Designing a nanobody against arylmalonate decarboxylase

Our target was arylmalonate decarboxylase, a bacterial enzyme that removes a carboxyl group from arylmalonates. The site was a largely helical surface, with hydrophobic side chains lying among glutamates and lysines. The binder was a nanobody of 122 residues, and both chains are numbered sequentially here, with no antibody numbering scheme. Every structure and binding effect described here is a computational prediction, not a measurement.

The target sequence: MTEIQREYVVGWISPTNRSGGRERQLDDKLPPAIRHISLSLNFTHGTEEEFGAAMPAYESKAAELAAMNADLIIPGGAPPFMLLGFEGERQIIRGWEKKYGVPMFTSGQNHVRALRTLGVSQFVGVSYFPEKLNAVFKRYFMEAGFRVLAMEGVPVPFADVPKLPPAEIFDYIKKMFEKHRETEGVYMLGSAWKTLDIIEGLEQALNVPVVHPGPARCWETQLRLGFRQPVFGYGRLLAQMPEAAPLEA

The starting nanobody: DVQLVESGGGSVQAGGSLRLSCAASGRTSGILIMAWFRQAPGKEREFVVAIFRSTGFTSYADSVKGRFTISVDNAKDTVYLQMNSLKPEDTAVYYCAAWAITSKDDYSELYWGLGTQVTVSS

The two are predicted to dock like this:
């Protein structure tokens, strides 16, 4: 068969200088030809009040990664881009791809593709964000053509999110599912909570796909770089490595 | 592609109110975010508020929450900043900004107005 191919560089733009650890937990399970470099947006210290300045900072890091010969650029952090709406996000990313000559995808675009690829057209979503932001996320996915049956935040203060036991997150999602038995899938948003290890159990208990940012990113990263290496233990998306739908927008 | 013109600045006593306007012209259909920044003498320009046009989401700096309100009139391509309960610390030049897709290359750019002075006396 084929020999191991050339190395590929994936450029990650992290919203903060410390959050990349959980978003990158699956990086060492990717094919060894895929290498990651990461740049941070340090001056946006988690306050949503500065979002008006965030896009120039994201673009500056994308340009920097392109100058470093990244083969793929992933602007991390779904909320800043979802605030633009699905169409606004698409316009920005198309423009950056044309300007810098490097393929790109955001977390929102990645999650939309994962949901579509798994045949999900209606879902329940869970995050740790306030209602004001969850309403924006719901609208984002409705604009992308989904029926969002619920989009809810777990009822804990943001500072307590990293301490939330995985079992409590599991139980919360199970209760949401029970309220919406017509759901075709479960969507999880956010990387600040301990959720990788419950994906497989949720799929088994609920008998629907679970789309989670970690496996979704790894799935699309592989496909875009010409790899299709199954990874077990993190849900059906990574275990099956399905081909993405060929039509984007 | 986008030109921004601020108005409504002036002098007011502490506790008073002012309403700033920013009229956008040119290729306004490409504007995704409108924002206000301010710069006091001898200080760096700082974020005040933004509005995301597609979603209507607003984000305020902590120092102005509850006192300032941004709004938009899409028919006029104009954003407003209602500033209530003004303090001497709010004294600054206020700049309108827009993050927008350009017409020629579909690239994005950050556009600035020339600013309007707000002075709050004790």
């Amino acid at each position: 068969m084929t020999e191991i191919q050339r190395e590929y560089v994936v450029g990650w733009i992290s919203p903060t200088n410390r959050s990349g650890g959980r978003e990158r937990q699956l990086d060492d399970k990717l094919p060894p030809a895929i290498r990651h470099i990461s740049l941070s947006l340090n001056f946006t210290h988690g306050t949503e009040e500065e979002f008006g300045a965030a896009m120039p900072a994201y673009e500056s890091k994308a340009a920097e990664l392109a100058a470093m010969n990244a083969d793929l650029i992933i602007p991390g952090g779904a909320p800043p881009f979802m605030l633009l709406g699905f169409e606004g996000e698409r316009q920005i990313i198309r423009g950056w791809e044309k300007k810098y000559g490097v393929p790109m995808f955001t977390s929102g675009q990645n999650h939309v593709r994962a949901l579509r690829t798994l045949g999900v057209s209606q879902f329940v979503g869970v995050s740790y964000f306030p209602e004001k932001l969850n309403a924006v996320f719901k609208r984002y996915f409705m604009e992308a053509g989904f029926r969002v049956l619920a989009m809810e935040g777990v009822p804990v203060p943001f500072a307590d999110v990293p301490k939330l036991p995985p079992a409590e997150i599991f139980d919360y999602i199970k209760k949401m599912f029970e309220k919406h038995r017509e759901t075709e899938g479960v969507y999880m948003l956010g990387s600040a909570w301990k959720t990788l290890d419950i994906i497989e159990g949720l799929e088994q208990a609920l008998n629907v796909p679970v789309v989670h940012p970690g496996p979704a990113r790894c799935w699309e990263t592989q496909l875009r770089l010409g790899f299709r290496q199954p990874v077990f233990g993190y849900g059906r998306l990574l275990a099956q490595m399905p081909e993405a739908a060929p039509l984007e927008a | 592609d986008v030109q921004l013109v601020e108005s409504g600045g002036g002098s007011v006593q502490a506790g008073g109110s002012l309403r700033l306007s920013c009229a956008a012209s040119g290729r306004t259909s490409g504007i995704l975010i409108m924002a206000w920044f301010r710069q006091a003498p001898g200080k760096e320009r700082e974020f005040v508020v933004a509005i995301f046009r597609s979603t209507g989401f607003t984000s305020y700096a902590d120092s102005v929450k509850g006192r300032f309100t941004i709004s938009v009139d899409n028919a006029k391509d104009t954003v407003y900043l209602q500033m209530n309960s003004l303090k001497p610390e709010d004294t600054a030049v206020y700049y309108c900004a827009a993050w927008a897709i350009t017409s020629k290359d579909d690239y994005s750019e950050l556009y600035w107005g020339l600013g309007t002075q707000v002075t709050v006396s004790s």

Each variant was built on the template, meaning the best design up to that point, and compared with it. Mutations always refer to the binder.

1. We began in CDR3 with I101L+Y107F+S108Y. Binder I101 lay against target Q91 and I92, Y107 against target K98 and K99, and S108 hydrogen-bonded to target E59 and W96. Applied to the template, these mutations were predicted to disfavor binding strongly. F107 kept the lysine contacts, but L101 lost steady contact, and Y108 gave up the serine's partners for target Q91 and I92. The bulky tyrosine may have displaced its neighbor, although the three effects could not be separated.

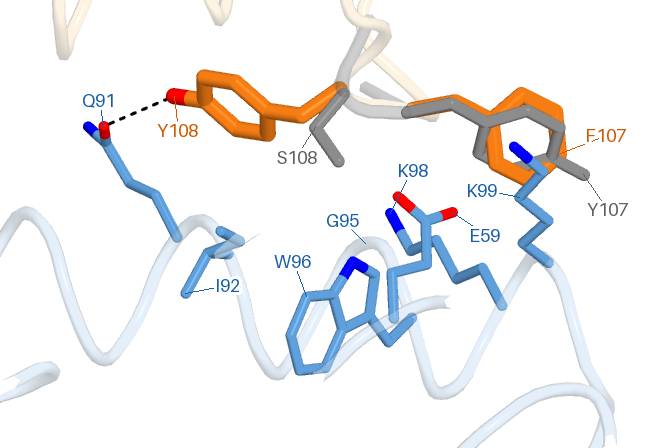
S108Y and Y107F near target E59, W96, K98 and K99, with old side chains in gray, new ones in orange and target residues in blue. Only one of the repeated predictions is pictured each time, with dashes for its possible hydrogen bonds; the text follows the consensus of the predictions, so the two can differ.

2. S108A removed only the hydroxyl that bonded to target E59 and W96. The modelled binding of this variant was weaker than the template's. A108 lay against target Q91 and I92, with a backbone hydrogen bond to Q91. Contacts shifted as far away as CDR2, where binder T55 and T58 lost hydrogen bonds while S54 and S59 gained others. The hydroxyl had probably helped to set the pose.

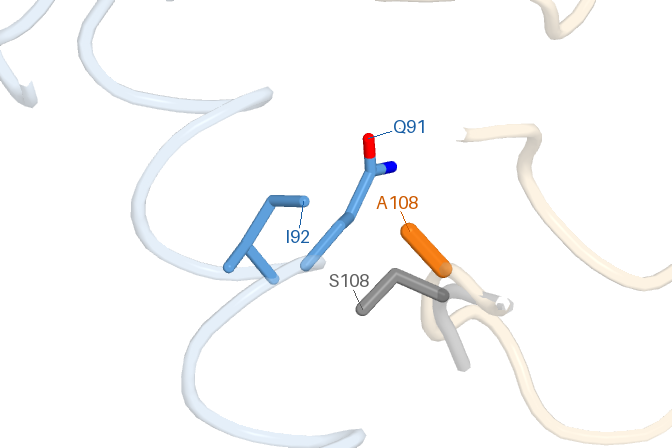
S108A beside target Q91 and I92, with the old binder overlaid on the new pose.

3. Next came A50T+F57L+L110F. Binder A50 grazed target G52, L110 rested on target P56, and F57 sat among target F51, L83, K132, L133 and V136. The bottom line was much poorer predicted binding. No reliable pose emerged, so there were no new contacts to read. Losing an aromatic ring from that mostly hydrophobic patch was one plausible cause.

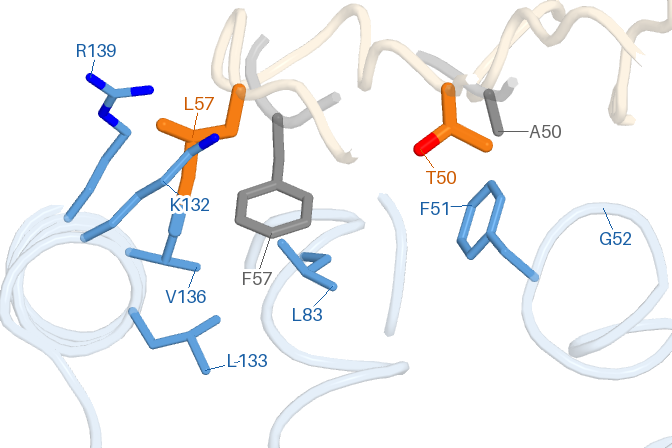
F57L and A50T with target F51, G52, L83, K132, L133 and V136.

4. L110I changed only the branching of the CDR3 side chain resting on target P56. From what the model said, it likely diminished binding. I110 had no steady contact, and a new salt bridge between binder E109 and target K99 did not make up the difference. Isoleucine branches closer to the backbone, which may have left it poorly shaped to reach the proline.

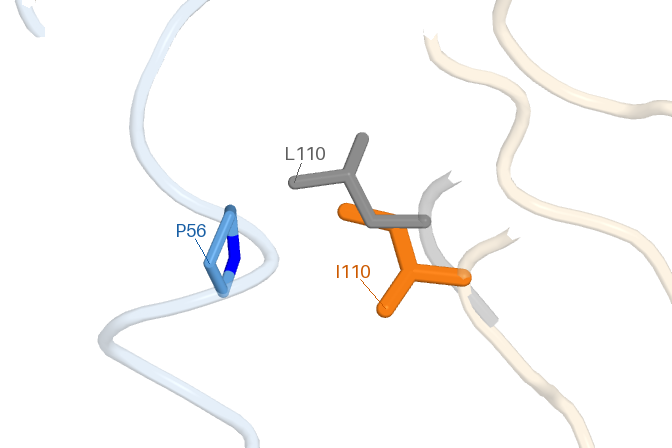
L110I next to target P56.

5. R53L+S54R+S103P involved residues with little hold on the target. Binder R53 and S103 had no steady contacts, and S54 only brushed target L84 and G85. The predicted affinity exceeded the template's, and this variant became the new template. R54 lay along target E87 and formed a salt bridge with target E143, while L53 and P103 stayed out of steady contact. A long, positive side chain reaching an acidic edge was the most visible explanation, though the other mutations may have helped by shaping their loops.

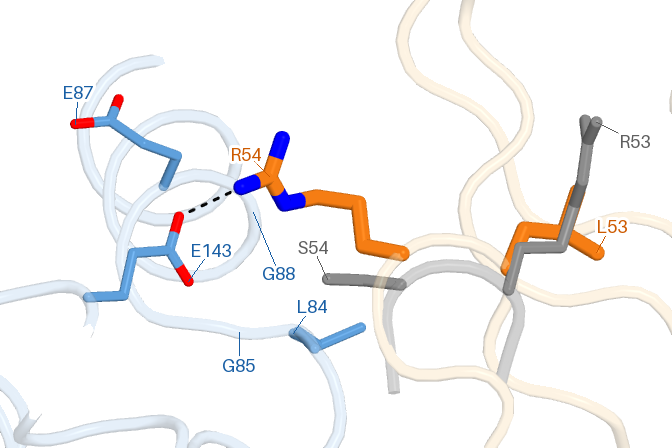
S54R and R53L near target L84, G85, E87 and E143.

6. In A50T+F57A+S108F, binder A50 was again the residue grazing target G52. F57 now touched target E48, L83, K132, L133 and V136, and S108 still bonded to target E59 and W96. Applied to the template, this set heavily disfavored binding in the model, and the complex could not be placed with confidence. Alanine would leave the ring's space mostly empty, and phenylalanine could not supply the serine's hydrogen bonds, so either might have contributed.

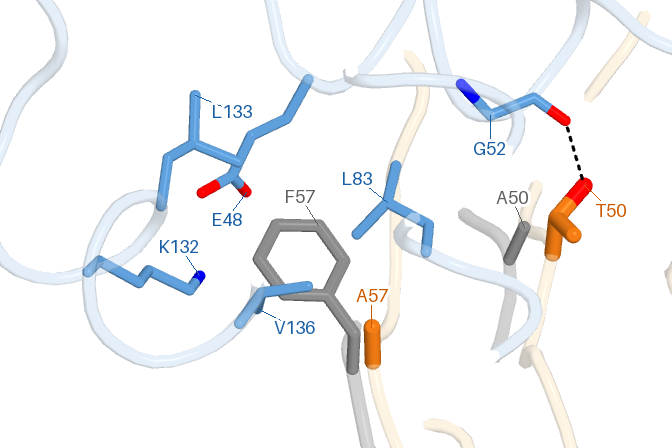
F57A and A50T with target E48, G52, L83, K132, L133 and V136.

7. F52Y+S59R+S108N altered three contact residues. Binder F52 lay on target G52, L83 and L84, S59 hydrogen-bonded to the backbone of target E48 and E49, and S108 bonded to target E59 and W96. This variant's computed binding was far weaker than the template's, and its pose was uncertain. Arginine might seem a match for nearby glutamates, but the serine had been bonding to their backbone, where a long side chain may not fit. The tyrosine also brought a hydroxyl to a greasy surface.

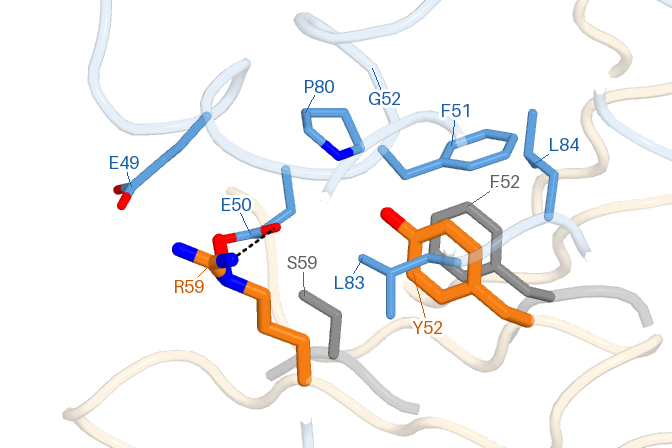
F52Y and S59R near target E49, G52, L83 and L84.

8. E109Y replaced a CDR3 glutamate that had no steady contact with the target. The bottom line here was improved predicted binding, and the mutation joined the template. Y109 made no steady contact either, although binder W99 now also touched target E59. The contacts did not really explain the gain. Removing a negative charge near an acidic surface, or steadying the loop, might have been responsible.

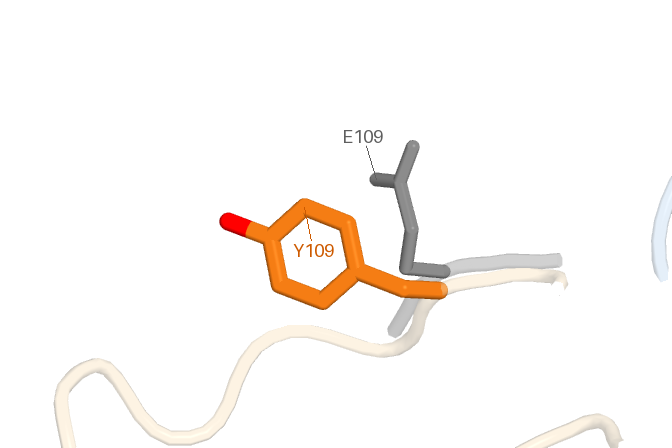
E109Y, with no target residue near enough to be drawn.

9. Then came F57V+D106G+L110K. Binder F57 occupied its patch around target L83, L133 and V136, D106 formed a salt bridge with target K98, and L110 by now only skimmed target P56. According to the model, the combination likely diminished binding by a wide margin, and it gave no dependable pose. Valine was probably too short to cover what the ring had covered, but its effect was not isolated.

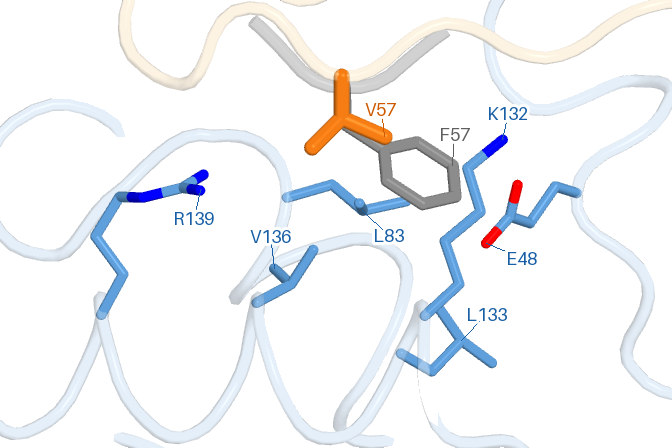
F57V among target E48, L83, K132, L133, V136 and R139.

10. In I33V+Y107W+S108G, binder I33 of CDR1 had touched target M55 and L84, Y107 had lain on target K98 and K99, and S108 had bonded to target E59 and W96. The predicted affinity trailed the template's by a long way, with no trustworthy pose. Losing the serine's hydroxyl had already been costly in variant 2, and a shorter residue at 33 or a larger ring at 107 may have added to that.

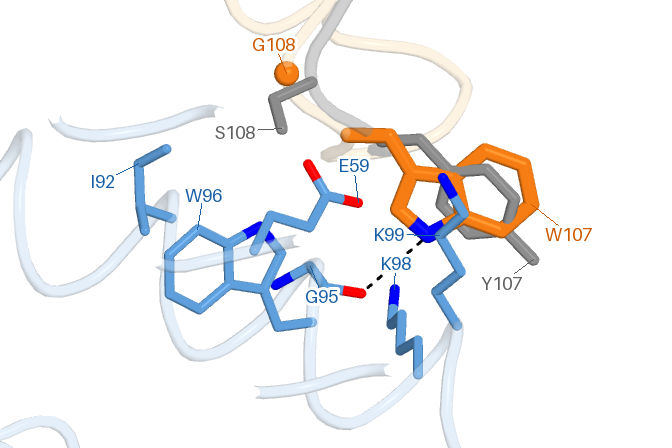
Y107W and S108G near target E59, W96, K98 and K99.

11. L32R+F57Y+S108N reached all three CDRs. Binder L32 lay on target L84 and I92, F57 on the patch around target L83 and V136, and S108 bonded to target E59 and W96. Applied to the template, these changes were computed to disfavor binding sharply. With no credible pose, the cause remained open. Putting a charge and a hydroxyl against hydrophobic surfaces could have been costly, as could lengthening the serine.

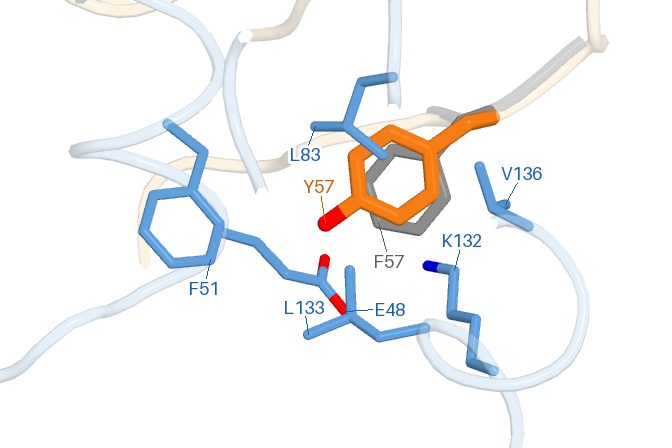
F57Y with target F51, L83, K132, L133 and V136, the variant being superimposed on the earlier design's pose.

12. W99L+T102S+D106G made three CDR3 side chains smaller. Binder W99 spanned target M55, P56, E59 and I92, T102 had no steady contact, and D106 paired with target K98. This variant's modelled binding was stronger than the template's, and it became the template in turn. L99 touched only target M55, S102 remained without steady contact, and G106 grazed target Q91 and G95, while binder L32 gained contact with target G88. Neither the big ring nor the salt bridge was indispensable, then. The contacts did not account for the gain, but a less crowded, more flexible loop may have settled more comfortably.

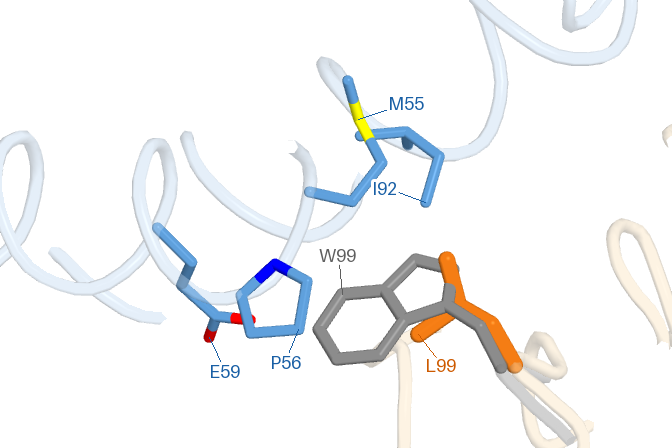
W99L with target M55, P56, E59 and I92.

13. In L32F+D105G+Y107K, binder L32 had been touching target G88 and I92, D105 had a backbone hydrogen bond to target K98, and Y107 lay on target K98 and K99. The bottom line was far poorer predicted binding. F32 added contact with target Q91, but G105 lost the hydrogen bond and K107 touched only target K99. Binder K65 also lost a salt bridge to target E48, and a few gains elsewhere did not compensate. A lysine facing lysines was probably a poor substitute for a ring lying along their hydrocarbon stems.

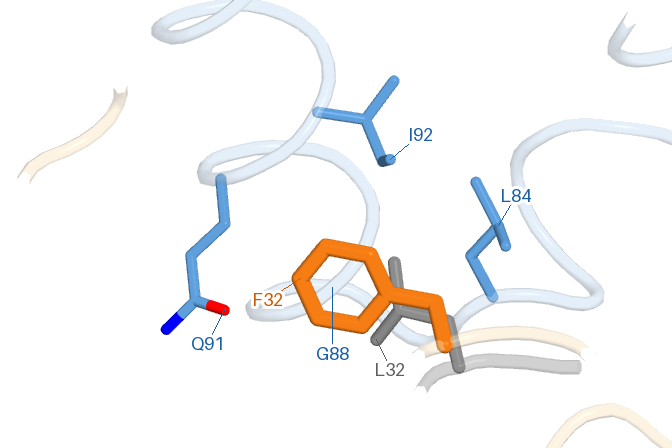
L32F near target L84, G88, Q91 and I92.

14. Next was L32W+S59I+I101V. Binder L32 touched target G88 and I92, S59 bonded to the backbone of target E48, and I101 lay on target Q91 and I92. From what the model said, this set likely diminished binding greatly, leaving no well-defined pose. Tryptophan may have crowded the helix, isoleucine could not replace the serine's hydroxyl, and valine offered less reach. Any of these could have mattered.

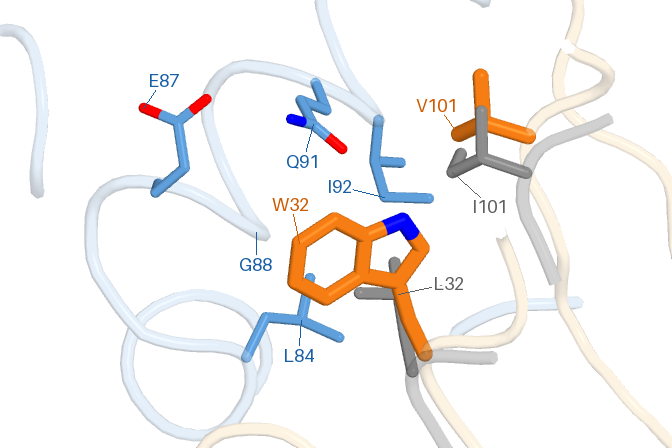
L32W and I101V beside target L84, G88, Q91 and I92.

15. R54K+T55S+G106D combined two conservative changes with a reversion. Binder R54 touched target E87 and paired with target E143, while G106 grazed target Q91 and G95. Binder T55 lay on target L83 and V136, hydrogen-bonding to the L83 backbone and, through its own backbone, to target R139. The computed affinity trailed the template's. K54 kept its salt bridge but traded target E87 for L84, S55 kept the threonine's contacts, and D106 regained its bridge to target K98. With so much preserved, the contacts did little to explain the decline.

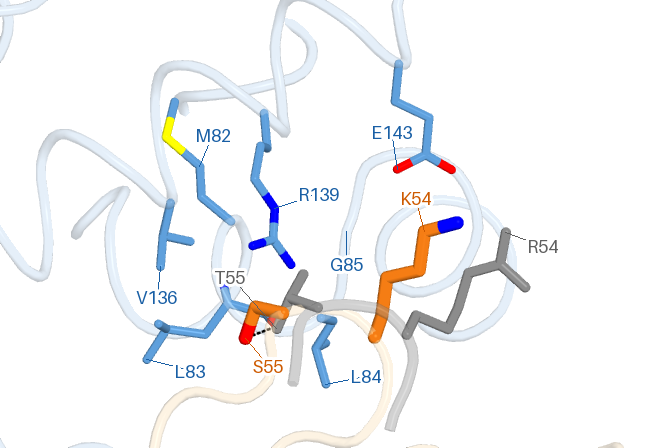
T55S and R54K near target L83, L84, V136, R139 and E143.

16. T55S alone removed a methyl group from the residue touching target L83, V136 and R139. Applied to the template, it was predicted to disfavor binding. This time S55 kept only the hydrogen bond to the backbone of target L83. Both serine variants fared worse despite their different contacts, which suggested that threonine's methyl helped to fill the space or hold the loop in shape.

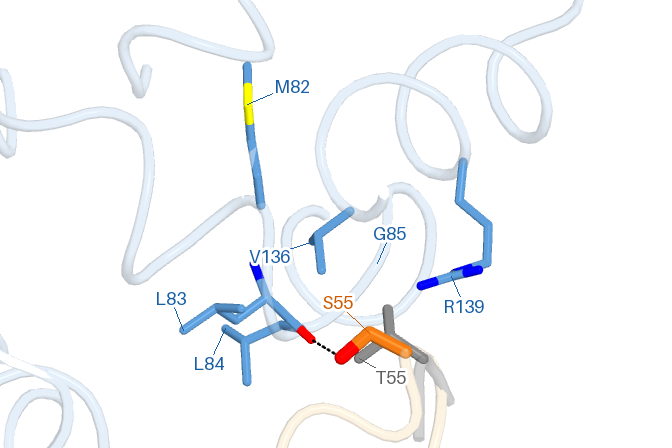
T55S with target M82, L83, L84, V136 and R139.

The best design was therefore variant 12, carrying R53L+S54R+W99L+T102S+S103P+D106G+E109Y. It was predicted to bind far better than the starting nanobody, with a confidently modelled interface.

Its sequence: DVQLVESGGGSVQAGGSLRLSCAASGRTSGILIMAWFRQAPGKEREFVVAIFLRTGFTSYADSVKGRFTISVDNAKDTVYLQMNSLKPEDTAVYYCAALAISPKDGYSYLYWGLGTQVTVSS

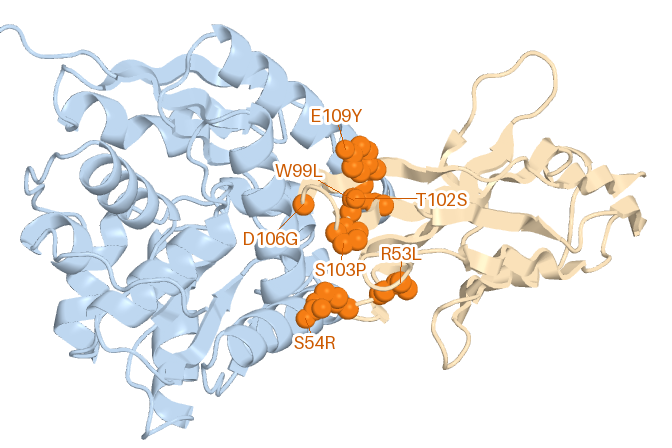
The whole final complex, with the target in pale blue, the binder in pale orange and the side chains that differ from the start as orange spheres.

So what did this target want from a binder? The predictions favored a hydrophobic center, with binder F52 and I33 on target L84, F57 across target L83, L133 and V136, and L32 and I101 on target I92. Around it they favored threonine at binder position 55, a small hydroxyl at 59 for the backbone of target E48, arginine at 54 toward target E143, and tyrosine at 107 along target K98 and K99. Binder F47, T58, K65 and D105 supplied further contacts. Most of these preferences came from combined mutations or from the modelled contacts alone.

Single mutations gave firmer guidance. The predictions favored tyrosine over glutamate at binder position 109, and keeping T55, S108 and L110, although the last two were not among the final design's main contacts. They disfavored every variant that replaced binder F57, put a larger residue at 32 or 59, or changed Y107, always alongside other mutations. The predicted gains came from changing residues at the margins of the interface and from trimming CDR3, while leaving the CDR2 core intact.